Researcher: The target is a bacterial DUF1330 domain-containing protein, possibly just one domain of it, and the binder is a nanobody. The site is mostly helical, with some adjoining loops.

Target sequence: MSSAYIIASVTVTNPEQYEDYRRLSTQAMQVHGAEVCVRGGRVEVLEGDWNPGRTVVLKFPTMEAARAFYESAEYQQAKAARLGAAVMRMVCVEGV

Starting nanobody: QVQLVETGGGLVQAGGSLRLSCVASGGTFSIFYMGWFRQAPGKERDFVAGISWVLGSTYYQDSVKGRFTISRDNAKNTVYLQMNSLKPEDTAVYYCKAVVMYLDRGRGVADVWGRGTLVTVSS

Modelled complex:
């Protein structure tokens, strides 16, 4: 069935604190079977007035798996660690 | 339902000190994070300092580094903010925030805010 993707645009405002989030979120990704497709790679704007900045793309087997990851105790612990350290915009998108 | 109660606000002259406390209570829960935010009149609520319960790491907004110290007492579910060398621009309502996981009835994770405590720093 359809894969799912979590896509995030991140502006980091406290890099030292954000490292705690990265460590904890990496553990959550491992526990919940996330496939890391993009994690801070170079961004080139091809068209439009949109610059997402630091971009993360995680792949999951289903939309349900992606939501379970986001709502999990493991990820929510990570999310708490980034309070005040980043501006995050994040969506979950169904794949083909 | 978890509640947060702040204490320690008040009026102090510039250069002075205050210590804020925030106690989390109510029900069966574990804490992921506690921290302090502040809101000056006409401004947005800004991050001040925080502590990760999982890692024990402390975090500070640049404008308070070296002047404010966050600490905790795990046994009392309490976070403290020691504020030294206070300046008039530190005047704000200070809010405690916690991220908790409820351990009963599968309620999951919640953000909880206190009602705030006013800190006024006079010239």

Numbering is sequential along each chain. How do they meet?

Modeller: All structures and binding outcomes here are predictions, not measurements. The nanobody's CDR1 and CDR3 lie against the target's stretch from Ala73 to Leu83, while CDR2 reaches Gln17, Asp20, Leu24 and Gln77. Each mutant is compared with the best design so far, the parent sequence.

Researcher: What does Ser57Phe do in the nanobody's CDR2?

Modeller: The modelled interface deteriorates sharply. Ser57 hydrogen-bonds to the target's Asp20, whereas the mutant has no reliable placement. Phenylalanine lacks the hydroxyl and may be too bulky here.

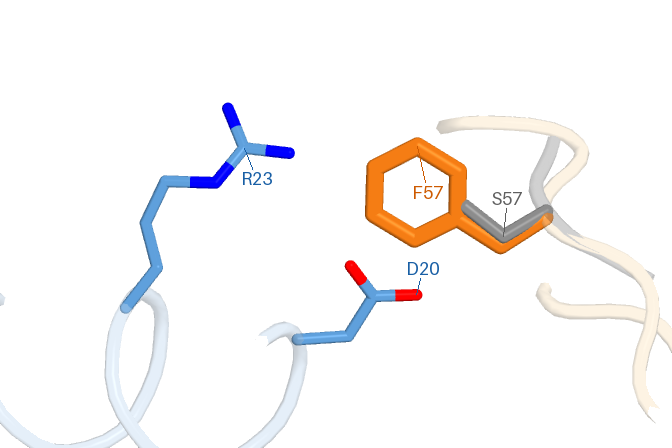
Ser57Phe on the parent's pose near Asp20 and Arg23, with the old side chain gray, the new one orange and target residues blue. The close-ups each come from a single predicted structure, whose polar contacts are dashed; a bond that most other predictions lack is treated as absent in the text.

Researcher: And Phe32Met, in CDR1?

Modeller: That mutant is much less likely to bind, by the model. Phe32 rests against the target's Ala73, Gln76 and Gln77, and with methionine no dependable pose emerges. A flat, rigid ring probably covers this helix better than a flexible chain.

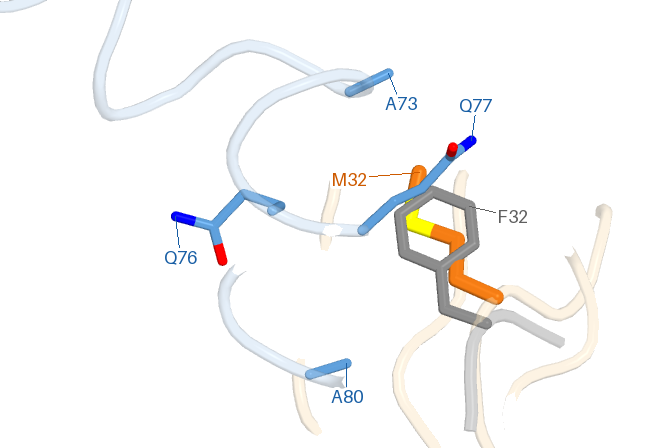
Phe32Met beside target Ala73, Gln76, Gln77 and Ala80.

Researcher: What about Ser30Ile/Tyr33Gly/Leu55Phe?

Modeller: The modelled interface improves, and this becomes the parent sequence. Position 30 makes no lasting contact either way. Gly33 only grazes the target's Ala80 and Leu83, where tyrosine packs, and Phe55 keeps Leu24 but loses Asp20. The nanobody's Phe47 gains Leu83 and its Val109 gains Tyr70 and Glu71, although Ser57 loses its hydrogen bond. Removing the tyrosine may let the surfaces settle differently, but no single substitution can take the credit.

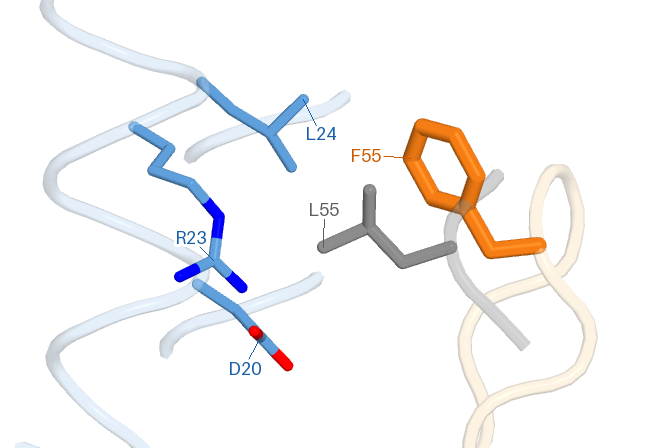
Leu55Phe near target Asp20, Arg23 and Leu24.

Researcher: How does Phe32Met/Gly33Asp/Val99Gln fare?

Modeller: By the model it is far less likely to bind, and its position is uncertain. Besides replacing the Phe32 ring, it puts charged and polar groups where Gly33 and CDR3's Val99 face the target's nonpolar Ala80 and Leu83. Any of these could hurt.

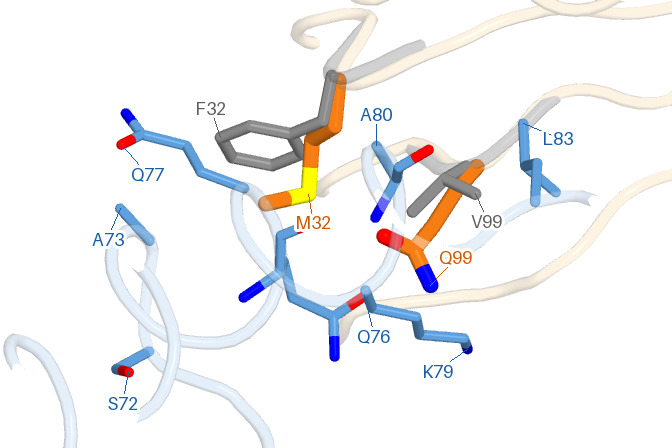
Val99Gln and Phe32Met on the parent's pose, near target Gln76, Ala80 and Leu83.

Researcher: And Phe32Trp/Val54Ala/Val109Arg?

Modeller: The modelled interface deteriorates greatly, leaving no trustworthy pose. The ring at 32 grows, the side chain touching the target's Gln77 shrinks, and a long cation replaces the valine against Tyr70, Glu71 and Gln76. Their effects cannot be separated.

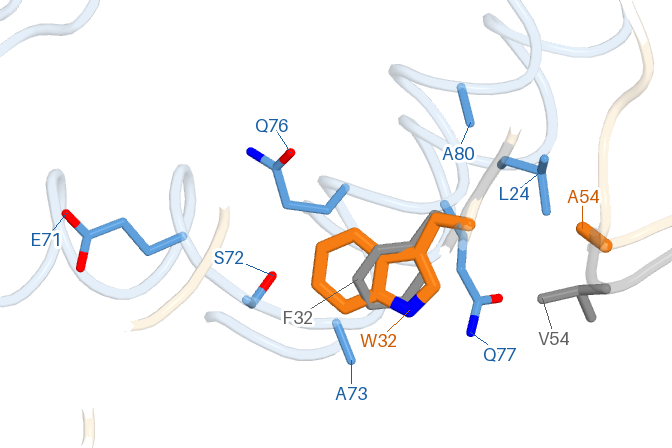
Phe32Trp and Val54Ala near target Leu24, Ala73, Gln76 and Gln77.

Researcher: What happens with Phe55Leu?

Modeller: Binding becomes much more likely, by the model, and this is the new parent sequence. Leucine touches the target's Asp20 as well as Leu24, while the nanobody's Val109 lets go of Tyr70. The smaller, branched side chain seems to fit this helix better. The earlier triple mutant's gain therefore presumably comes from Ser30Ile, Tyr33Gly or both, which stay.

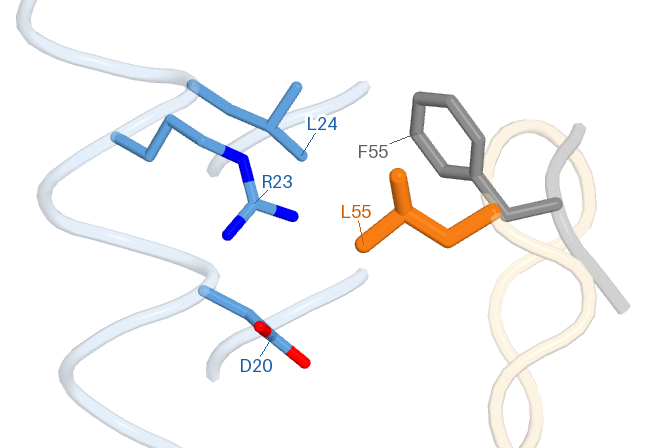
Phe55Leu beside target Asp20, Arg23 and Leu24.

Researcher: What of Phe32Ile/Tyr59Lys/Asp111Asn?

Modeller: It is much less likely to bind, by the model, and finds no convincing pose. In the parent sequence, CDR2's Tyr59 packs against the target's Gln17 and Asp20 and hydrogen-bonds to the latter, while CDR3's Asp111 forms a salt bridge with Lys79. The mutant gives up that tyrosine, that charge and the Phe32 ring together.

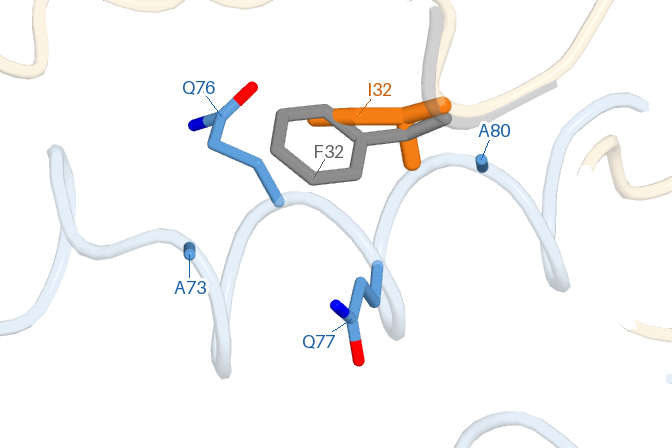
Phe32Ile on the parent's pose, near target Ala73, Gln76 and Gln77.

Researcher: And Val54Glu alone?

Modeller: The modelled interface holds about level, so valine stays. Glutamate makes no persistent contact where valine touches the target's Gln77. The nanobody's Leu55 also loses Asp20, and Val109 regains Tyr70. The Gln77 contact looks dispensable, and touching Asp20 may not be the whole reason leucine suits position 55.

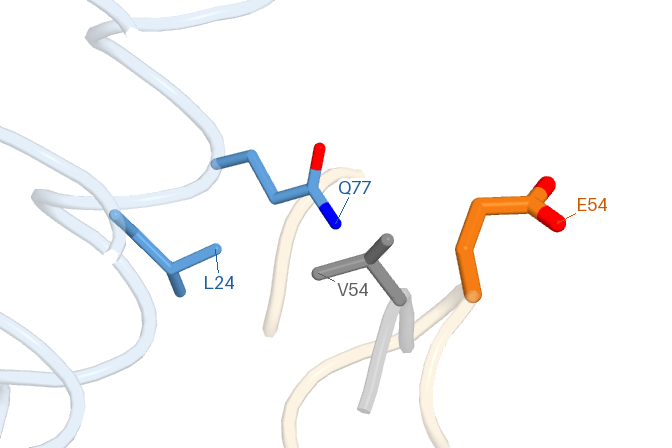
Val54Glu near target Leu24 and Gln77.

Researcher: What does Tyr59Asp do?

Modeller: The modelled interface deteriorates severely, and the nanobody cannot be placed with confidence. Aspartate lacks the ring that lies on the target's Gln17 and Asp20, and probably repels Asp20, to which tyrosine offers a hydrogen bond.

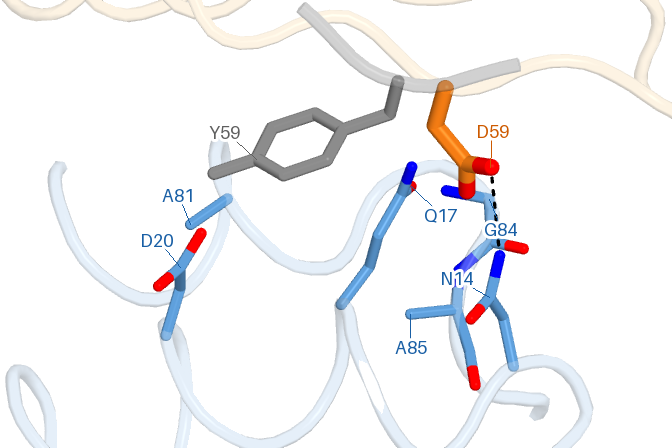
Tyr59Asp near target Asn14, Gln17 and Asp20.

Researcher: How about Gly35Tyr/Val54Ser/Val109His?

Modeller: This mutant is far less likely to bind, by the model, with no settled pose. Gly35 just brushes the target's Leu83, so tyrosine may lack room. The valines against Gln77 and against Glu71 and Gln76 also turn polar. Since position 54 tolerates glutamate, the other substitutions are likelier causes.

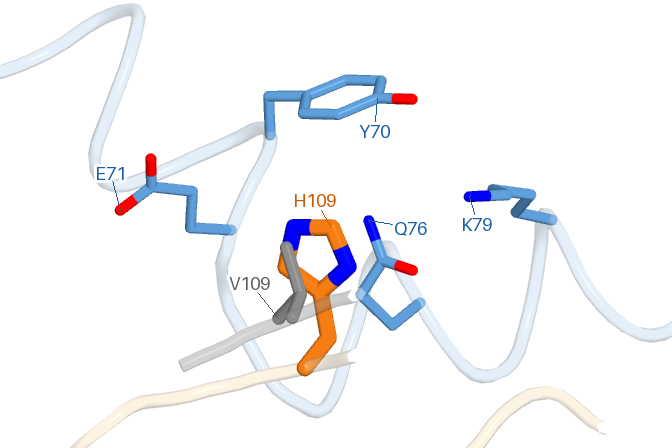
Val109His near target Tyr70, Glu71, Gln76 and Lys79.

Researcher: And Val99Arg?

Modeller: Again the modelled interface deteriorates sharply. Val99 sits on the target's Ala80, and arginine leaves the pose unresolved. A long cation plausibly suits neither this close nonpolar contact nor the nearby Lys79 and Arg82.

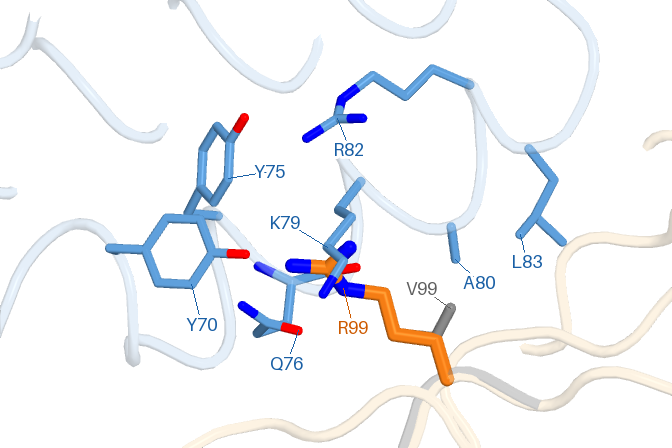
Val99Arg on the parent's pose, near target Lys79, Ala80, Arg82 and Leu83.

Researcher: What comes of Phe32Ala/Tyr59Thr/Val109Tyr?

Modeller: Binding is much less likely, by the model. Ala32 keeps only the target's Gln77, losing Ala73 and Gln76. Thr59 touches and hydrogen-bonds to Gln17 but misses Asp20. Tyr109 adds Tyr70 to valine's contacts, which apparently cannot offset losing both original rings.

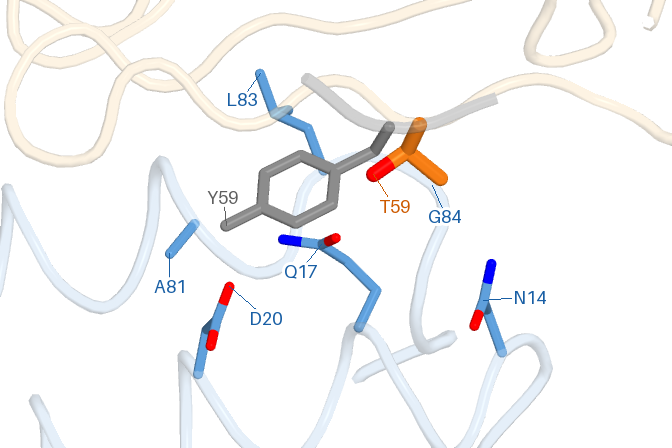
Tyr59Thr near target Asn14, Gln17 and Asp20.

Researcher: And Tyr59Ser/Val99Phe/Asp111Asn?

Modeller: The modelled interface deteriorates heavily, with no clear docking position. Serine is probably too short to reach the target's Asp20, phenylalanine may crowd Ala80, and neutral asparagine cannot form the salt bridge with Lys79. Their individual shares are unknown.

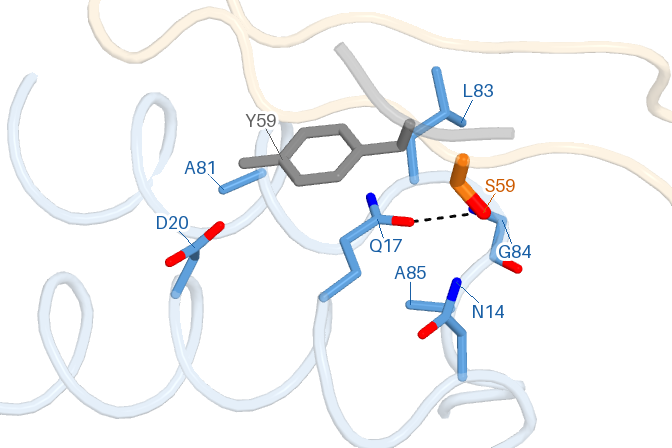
Tyr59Ser near target Gln17, Asp20 and Ala81.

Researcher: What about Gly108Arg, in CDR3?

Modeller: It is about as likely to bind as the parent sequence, by the model, and is not carried forward. Neither residue keeps contact with the target, so the side chain presumably points into solvent.

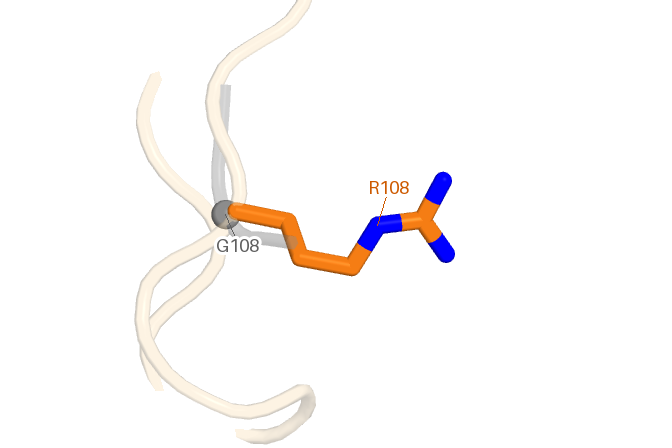
Gly108Arg, with no target residue close enough to draw.

Researcher: How does Tyr59Arg/Met101Phe/Asp111Glu do?

Modeller: The model finds it far less likely to bind and gives no firm pose. Arginine could in principle pair with the target's Asp20, and glutamate keeps the charge facing Lys79, but both change reach and shape. Phenylalanine also stiffens the side chain resting on Ala73. Matching charges is seemingly not enough in this combination.

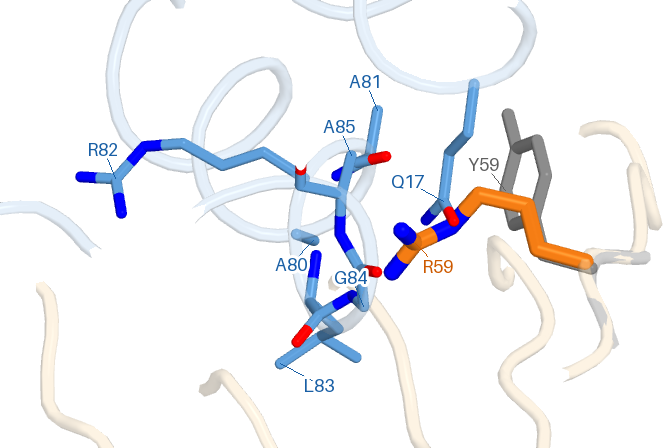
Tyr59Arg on the parent's pose, near target Gln17, Ala81 and Gly84.

Researcher: And Val109Lys?

Modeller: The modelled interface deteriorates, though less drastically. Lysine keeps valine's contacts with the target's Glu71 and Gln76 and adds Tyr70, while the nanobody's Val99 gains Lys79. These contacts do not explain the decline. No salt bridge from the lysine to Glu71 appears, so its charge may be sheltered from water without compensation.

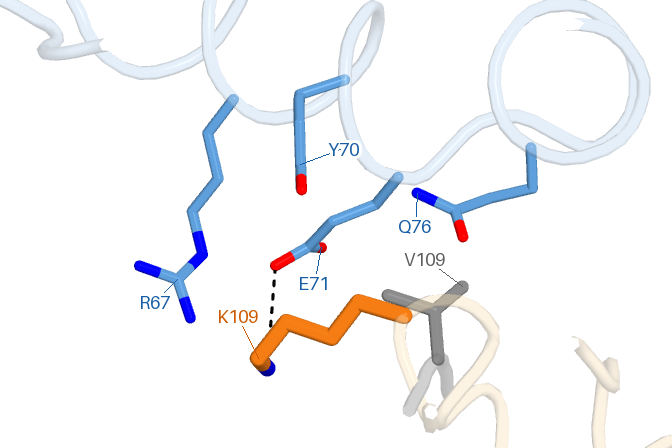
Val109Lys near target Arg67, Tyr70, Glu71 and Gln76.

Researcher: Which design is best overall?

Modeller: The one from the Phe55Leu step, which differs from the start only by Ser30Ile/Tyr33Gly. It is much more likely to bind, by the model, and its interface is confidently predicted.

Final nanobody: QVQLVETGGGLVQAGGSLRLSCVASGGTFIIFGMGWFRQAPGKERDFVAGISWVLGSTYYQDSVKGRFTISRDNAKNTVYLQMNSLKPEDTAVYYCKAVVMYLDRGRGVADVWGRGTLVTVSS

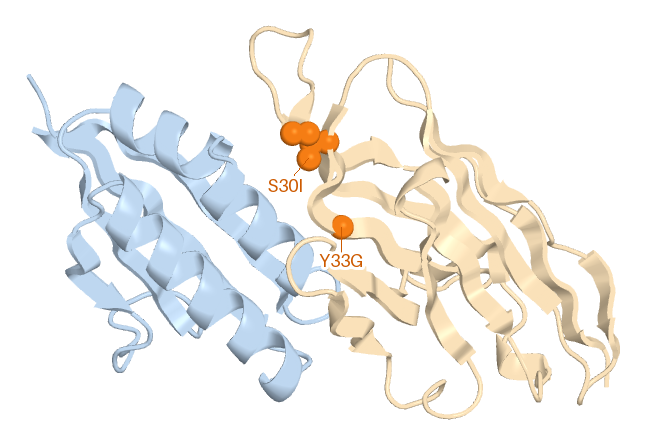
The final complex, with the target pale blue, the nanobody pale orange and side chains differing from the start as orange spheres.

Researcher: So what does this target want from a binder?

Modeller: The predictions favor phenylalanine at binder position 32 over the target's Ala73, Gln76 and Gln77, and tyrosine at 59 for packing on Gln17 and hydrogen bonding to Asp20. They prefer leucine to phenylalanine at 55, against Leu24, and compact valines at 99 and 109. Ile30 and Gly33 are favored as a pair.

The binder's Phe47 and Lys97 cover Leu83, Met101 covers Ala73, and Arg107 and Asp111 form salt bridges with Glu71 and Lys79, though no mutant isolates these contributions. Positions 54 and 108 each tolerate a charged substitution. The predictions argue against replacing the rings at 32 and 59, a bulky ring at 57, and long, positive side chains at 99 or 109.